Designing a minibinder against TusC: what the C-terminal edge asks of its partner

The most distinctive residue of this site is the target's very last one, a phenylalanine that ends an exposed strand and offers a binder a flat aromatic face. The target is the sulfurtransferase complex subunit TusC from Gammaproteobacteria. Structures and binding effects alike are computed here, not measured.

Target sequence: MTDNTSATDGSKRILLVCRHAPYGTSLARESIETALAAGALGVDITLLFINDGVWQLYNHQQVSVIAAKNHGAMLSALPLYGVERLLVDEKSLSERGIKASNLTDIAEVIDKDQVKHLLANCKVILSF

Starting binder, 64 residues: DEEEEIKEILEKIEGKLDEVVLAQIRAFIEDPDVEVVIDFEKVPFDPETILEIIKAFKLKLKSN

The predicted pose of the binder on its target:
Amino acid sequence: MTDNTSATDGSKRILLVCRHAPYGTSLARESIETALAAGALGVDITLLFINDGVWQLYNHQQVSVIAAKNHGAMLSALPLYGVERLLVDEKSLSERGIKASNLTDIAEVIDKDQVKHLLANCKVILSF
Amino acid sequence: DEEEEIKEILEKIEGKLDEVVLAQIRAFIEDPDVEVVIDFEKVPFDPETILEIIKAFKLKLKSN
Repeated sequence: MTDNTSATDGSKRILLVCRHAPYGTSLARESIETALAAGALGVDITLLFINDGVWQLYNHQQVSVIAAKNHGAMLSALPLYGVERLLVDEKSLSERGIKASNLTDIAEVIDKDQVKHLLANCKVILSF
Repeated sequence: DEEEEIKEILEKIEGKLDEVVLAQIRAFIEDPDVEVVIDFEKVPFDPETILEIIKAFKLKLKSN
């Protein structure tokens, strides 16, 4: 199958890589706040969740932790601000025993080759 | 004028970022074929400053 990259120019996209769980540091929260603000400005933002960052997308309906509920609310707002590509590293999910069905609806799971392609085609990569 | 907007952004963020990070941003501004990879776990950051950086990147990407 031939990818049609001419319809979307990857070189004009900013990639935010999210590597940390929603607890323990402010990096997870700050990355999503940045994505919301950038989306509001019309910036073409793609989010990639890897390593412990995949925990940010875990469905927190059963969790009583207030910080986790607030984080989930920010993630749910992302599509409203035009940030619709929330990509999740399949390898990181597998390593943590997380199934795609455990994730929020807006998450899109991608494989190793798709991650490599994404990283190779973005000129601006901001990692948190 | 996009070049003037970028200059204003660079003036706002000067002194608020690690010198190496600022140099990467300036290099991208001069040549957008240059790759920018910034790891904010390794350098201190301020969310408002990062948003200004993103504005500069958007302007430069748009103009090319």

The phenylalanine is F128 of the target. Its strand, K123 to F128, runs beside binder strand 1, where V36 and I38 make backbone hydrogen bonds to K123, I125 and S127. Just past that strand, the binder's D39 and E41 form salt bridges with the target's R19, while F40 packs on L126 and F128. Binder helix 3 lies over a target surface lined by A37, A38 and L41, and its far end reaches K12 and I14. F28, on binder helix 2, covers V124. Each design below is compared with the parent sequence, meaning the best one so far.

1. We would like to know, if possible, whether the F45Y/L61Y variant should be considered a downgrade from the parent sequence. No, it is a predicted upgrade, and both swaps carry forward. Position 45, in a loop, only grazes the target's F128 as phenylalanine; as tyrosine it packs on E30 and F128. Position 61, near the end of helix 3, goes from light touches around K12 to firm packing on K12 and V124. Tyrosine's larger, partly polar ring plausibly suits both mixed surfaces, but this design alone cannot divide the credit.

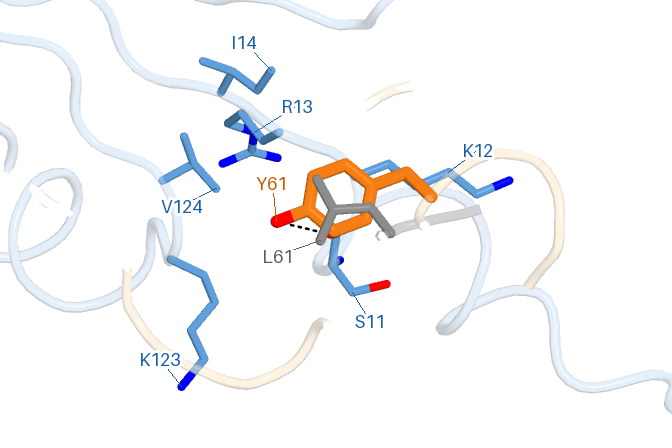
Close-up of L61Y near target residues K12, I14 and V124, with the old side chain gray, the new one orange and the target's residues blue. Here and below, any dashes link polar atoms that lie close in one sampled model; the text counts only contacts that most of the models share.

2. I would like to ask, if you don't mind, whether Y61->L is bad news for the binding of the binder. Neither good nor bad: predicted binding stays about the same, and the parent sequence keeps Y61. Leucine still packs on the target's K12 but gives up V124, while the binder's V37 picks up packing on I125. Because this swap undoes half of the previous design at little cost, it suggests that F45Y supplies most of that gain.

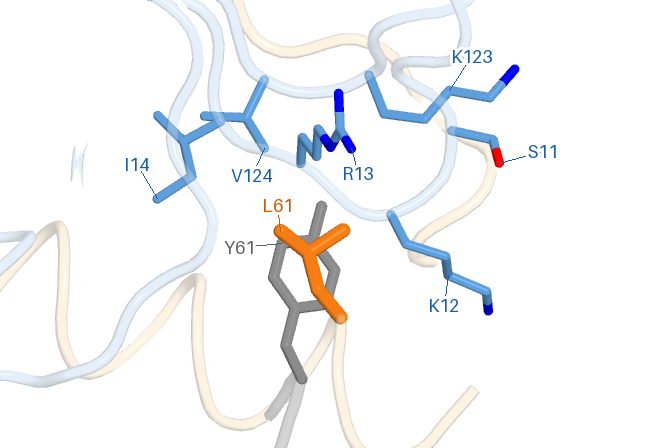
Close-up of Y61L beside target residues K12, R13 and V124.

3. Claim: the F57Y/K58S variant and the parent sequence bind the target about equally. True or false? False; the variant is predicted to bind worse, so neither swap is kept. On helix 3, Y57 still packs on the target's I14 and V124 and adds hydrogen bonds to the backbone of K12 and R13. S58, however, loses K58's hydrogen bond to the backbone of L41 and nearly all its packing on V43. Serine is probably too short to replace lysine here, though the paired swaps leave the blame unproven.

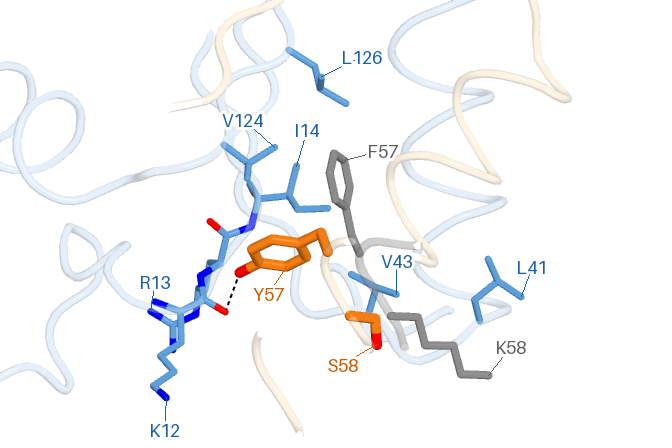
Close-up of F57Y and K58S with target residues K12, R13, L41 and V43.

4. Statement: V37->L would impair recognition of the target. True? Not true; recognition is predicted to improve, and L37 joins the parent sequence. Position 37 is on strand 1, where valine barely reaches the target's I125 and leucine packs on it. Leucine's larger greasy side chain likely fills that contact better. Y45 loses its packing on E30 and F128 in this model, but I50 now packs on F128 and E41 on L27.

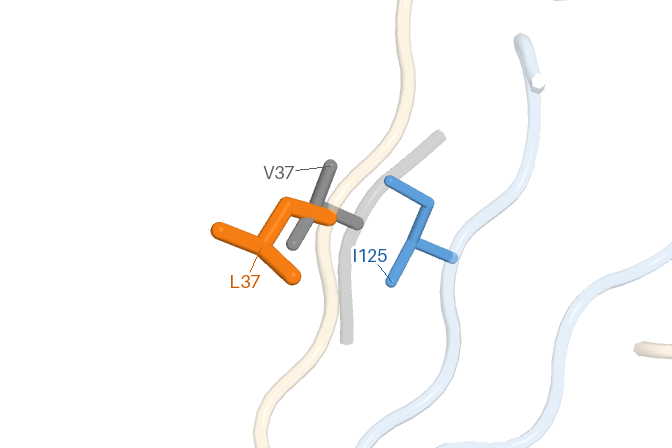
Close-up of V37L facing target residue I125.

5. I only have budget for variants that improve binding. Does F40A/E41R qualify? It doesn't; predicted binding falls sharply, and both original residues stay. In the parent sequence, F40 packs on the target's L126 and F128, and E41 pairs with R19, hydrogen-bonds to H20 and packs on L27. The model places neither replacement with confidence, so their new contacts cannot be read. Still, alanine removes an aromatic ring and arginine sets positive charge near R19, and either change could plausibly hurt.

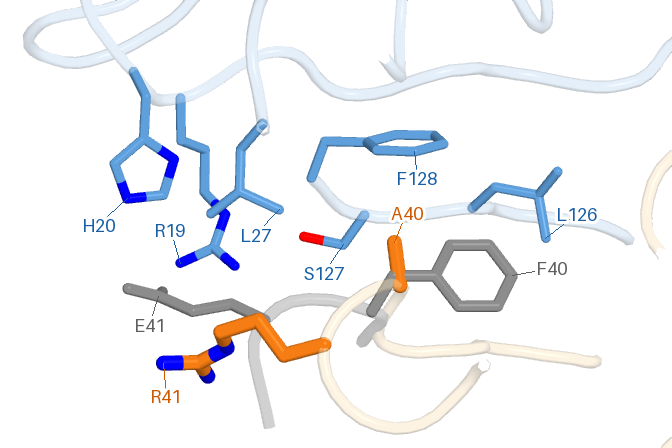
Close-up of F40A and E41R near target residues R19, H20, L126 and F128.

6. Should L51Q/F57W be considered a gain-of-binding variant? No, it is predicted to lose binding heavily, and the parent sequence stands. Both positions are on helix 3. L51 packs on the target's A37, A38 and L41; Q51 keeps only A37. W57 holds I14 and gains K12, R13 and V43, but lets go of V124. A polar glutamine is likely a poor match for that greasy patch, although the tryptophan may share the blame.

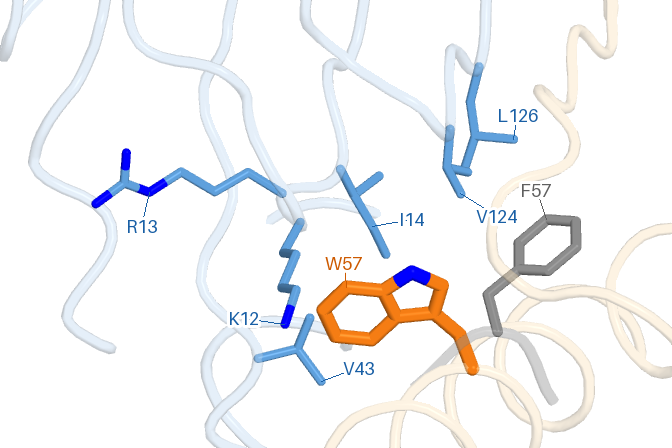
Close-up of F57W among target residues K12, R13, I14 and V124.

7. Should the F40H/I50M variant be considered a downgrade from the parent sequence? Yes, a predicted downgrade, and neither swap is adopted. H40 keeps the backbone hydrogen bond with the target's S127 and the packing on F128, but loses L126. On helix 3, M50 packs on T34 where I50 packed on F128. Histidine is more polar than phenylalanine, which may suit this greasy strand end less well; the share owed to methionine is unknown.

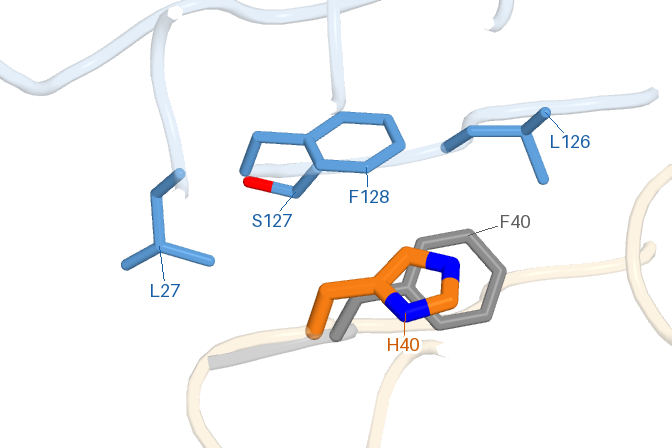
Close-up of F40H by target residues L126, S127 and F128.

8. Is F28E/K58F bad news for the binding of the binder? Yes, very bad news by prediction, and both positions revert. F28, on helix 2, packs on the target's V124, whereas E28 finds no steady contact at all. F58 packs on V43, just as K58 does in the parent sequence. The likelier problem is a charged side chain where V124 offers only a greasy surface, but the two swaps were not tested apart.

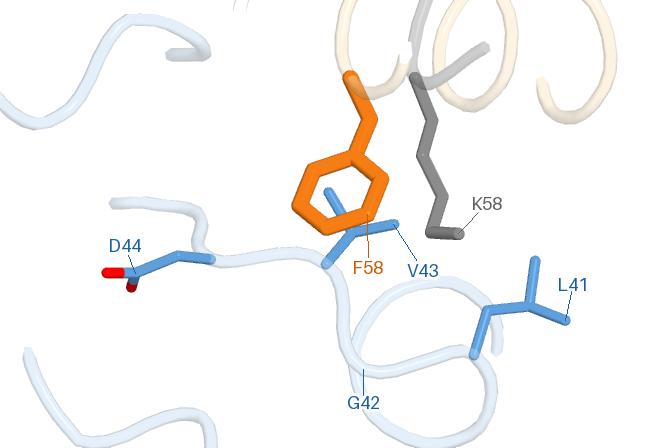
Close-up of K58F near target residues L41 and V43.

9. Claim: the P47L/I50R variant binds the target no differently from the parent sequence. True or false? False; it is predicted to bind better, and both swaps carry forward. These positions are near the start of helix 3. P47 hardly meets the target, while L47 packs on T34. I50 packs only on F128; R50 keeps that packing and adds a salt bridge with E30 and a hydrogen bond to T34. Opposite charges probably help at position 50, though the pair shares the credit for now.

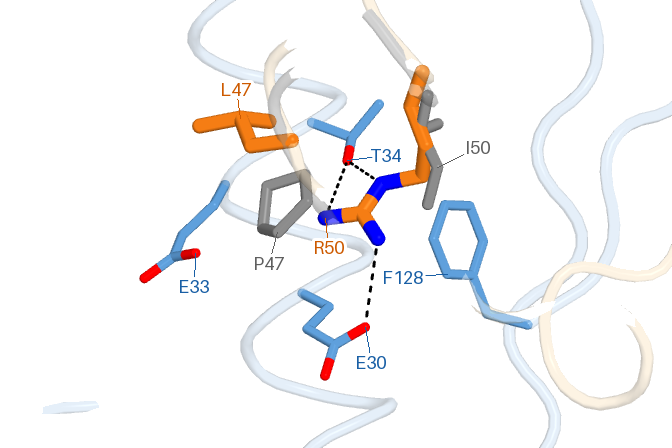
Close-up of P47L and I50R with target residues E30, T34 and F128.

10. Statement: F40T/Y61E would impair recognition of the target. True? True; a large loss is predicted, and the parent sequence is unchanged. T40 keeps the backbone hydrogen bond with the target's S127, adds one from its side chain to that residue's backbone, and still packs on F128, but it no longer covers L126. E61 drops every steady contact, including those with K12 and V124. Both swaps trade an aromatic ring for something smaller and non-aromatic, a plausible shared weakness.

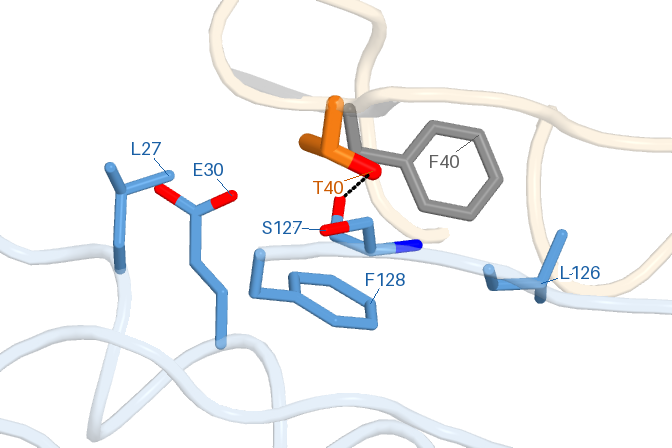
Close-up of F40T beside target residues L126, S127 and F128.

11. With budget only for variants that improve binding, does R50->N qualify? It doesn't; predicted binding drops a great deal, and R50 stays. Asparagine keeps the hydrogen bond to the target's T34 but loses the salt bridge with E30 and the packing on F128. Y45 picks up contacts with E30 and E33, evidently without making up the difference. Asparagine is shorter and uncharged, which likely explains the loss, and this single swap shows how much the current parent sequence leans on R50.

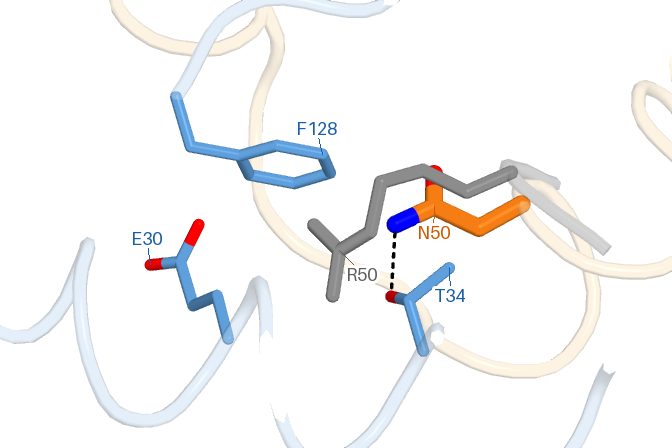
Close-up of R50N near target residues E30, T34 and F128.

12. Should K55M/Y61F be considered a gain-of-binding variant? No, predicted binding is neutral, and the parent sequence stays as it is. On helix 3, M55 packs on the target's L41 just as K55 does. F61 still packs on K12 and V124 and adds S11, although the backbone hydrogen bond from position 61 to K12 is no longer seen. An aromatic ring without tyrosine's hydroxyl seems enough here, unless the two swaps offset each other.

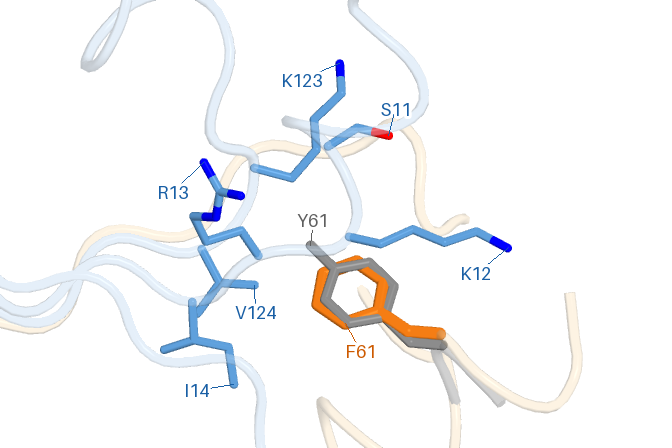
Close-up of Y61F among target residues S11, K12 and V124.

13. Is the I38T/E41N variant to be considered a downgrade from the parent sequence? Yes, a severe one by prediction, and both swaps are dropped. I38, on strand 1, packs on the target's L126 and shares backbone hydrogen bonds with I125 and S127; E41 holds R19, H20 and L27. Neither new residue is placed reliably, so the model cannot show what replaces those contacts. Asparagine has no charge to offer R19 and threonine is less greasy than isoleucine, so both are suspects.

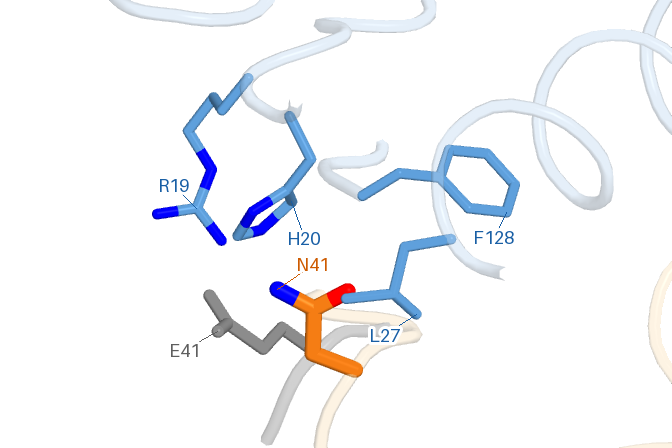
Close-up of E41N by target residues R19, H20 and L27.

14. Would F40L/L47Y be bad news for the binding of the binder? Yes, the predicted loss is large, and F40 and L47 remain. L40 keeps the backbone hydrogen bond with the target's S127 and the packing on F128, but not L126. Y47 shifts from T34 to A37, and nearby L51 and I54 lose packing on A38 and L126 respectively. Leucine is greasy but not aromatic, which may matter beside F128; the tyrosine could be equally at fault.

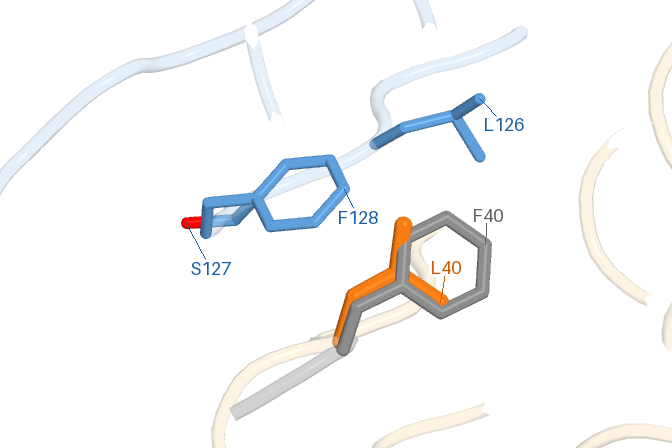
Close-up of F40L facing target residues L126, S127 and F128.

15. Claim: Y61->V leaves binding about equal to that of the parent sequence. True or false? False; the variant is predicted to bind worse, and Y61 stays. Valine still packs on the target's K12, but the packing on V124 and the backbone hydrogen bond to K12 both disappear. Leucine also gave up V124 at little cost, though in an earlier parent sequence, so that contact alone is not the answer. Valine's smaller size is a likelier one.

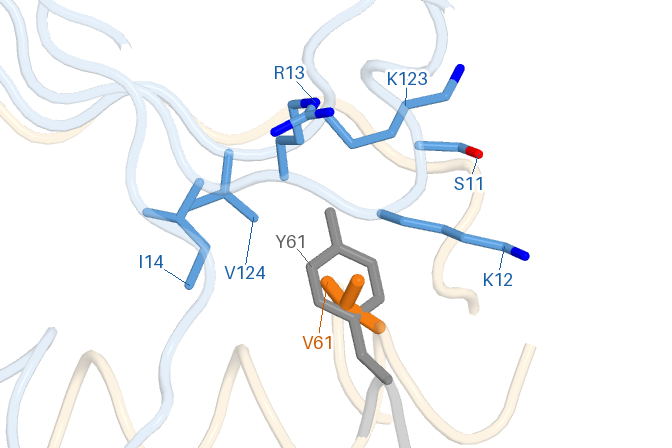
Close-up of Y61V near target residues K12, R13 and V124.

16. Statement: V34->I would impair recognition of the target. True? True, by prediction, so V34 is retained. This loop residue, just before strand 1, barely meets the target's K123 with either side chain. The only other listed change is that F57 loses its packing on I14. These contacts do not really explain the result; the bulkier isoleucine may disturb the binder itself, but that is a guess.

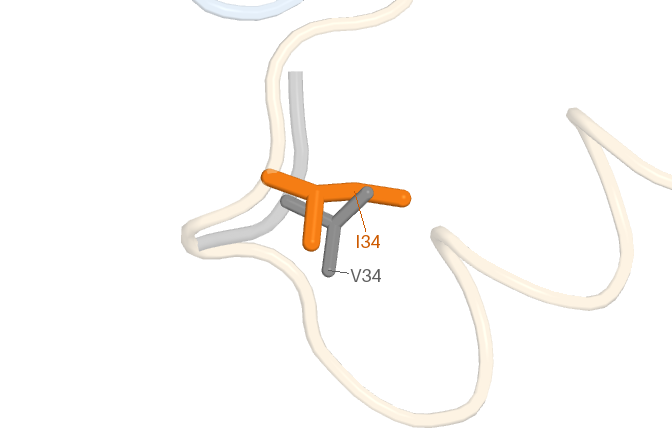
Close-up of V34I, with no target residue close enough to be drawn.

17. If only improvements are affordable, does F40->Y qualify? It doesn't; predicted binding is flat, and the parent sequence keeps F40. Tyrosine repeats every contact listed for phenylalanine: packing on the target's L126 and F128, and the backbone hydrogen bond with S127. The added hydroxyl seems to be tolerated without bringing anything new, which fits a position served mainly by its aromatic ring.

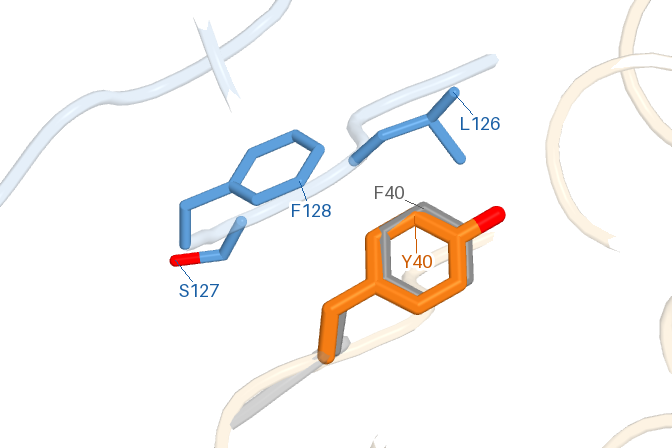
Close-up of F40Y with target residues L126, S127 and F128.

18. Should F28M/L37I be considered a gain-of-binding variant? No, it is predicted to lose binding badly, and both swaps are set aside. M28 barely meets the target's V124, where F28 packs firmly. I37 only brushes I125, much as the original valine did, while L37 packs on it. Both side chains are still greasy, so greasiness alone seems not to be enough; shape probably matters too, although the two effects cannot be separated.

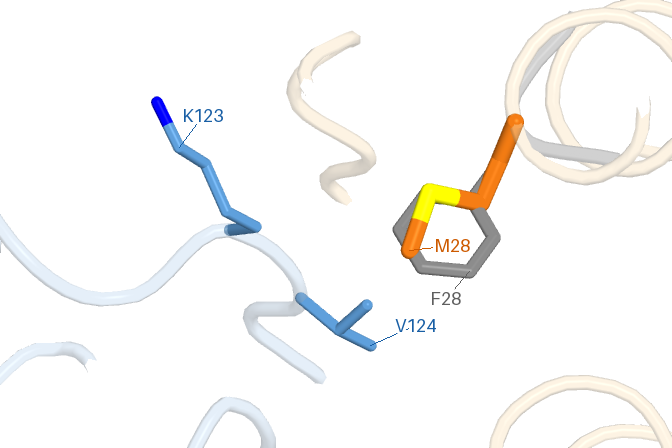
Close-up of F28M near target residues K123 and V124.

The best design overall is therefore the parent sequence left standing, which carries F45Y, L61Y, V37L, P47L and I50R. It is predicted to bind far better than the starting binder.

Final sequence: DEEEEIKEILEKIEGKLDEVVLAQIRAFIEDPDVEVLIDFEKVPYDLETRLEIIKAFKLKYKSN

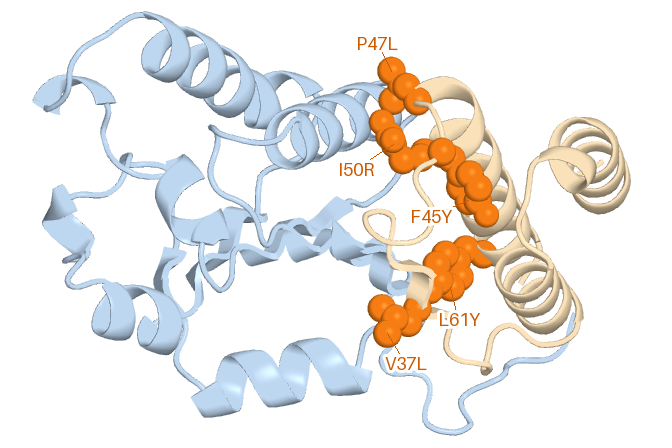
The whole final complex, with the target pale blue, the binder pale orange and the side chains that differ from the start shown as orange spheres.

What does this target want from a binder? The predictions favor a strand laid along K123 to F128, with greasy side chains facing outward from it. At binder position 37, leucine is favored over valine, and isoleucine looked poor in a paired swap. At position 40 an aromatic ring is the safest choice: phenylalanine and tyrosine come out level, while every design with alanine, histidine, threonine or leucine there lost binding, always alongside a second swap. Position 28 likewise seems to want phenylalanine against V124, with glutamate and methionine both appearing in much weaker pairs.

Charge should match the target's own. E41 faces R19, and both designs that removed its negative charge fell sharply, though never alone. Arginine at position 50 answers E30 while still covering F128, and its replacement by asparagine is the clearest single loss.

Along helix 3, the predictions favor keeping L51 greasy over the alanines, and keeping K58 within reach of L41's backbone, with some doubt because each was tested only in pairs. Position 61 accepts tyrosine, probably phenylalanine, and in an earlier parent sequence leucine, but not valine; glutamate looks risky. Tyrosine at 45 is favored over phenylalanine. Things to avoid are polar or charged side chains on the greasy patches, short ones where reach is needed, and extra bulk at V34, even though it hardly meets the target.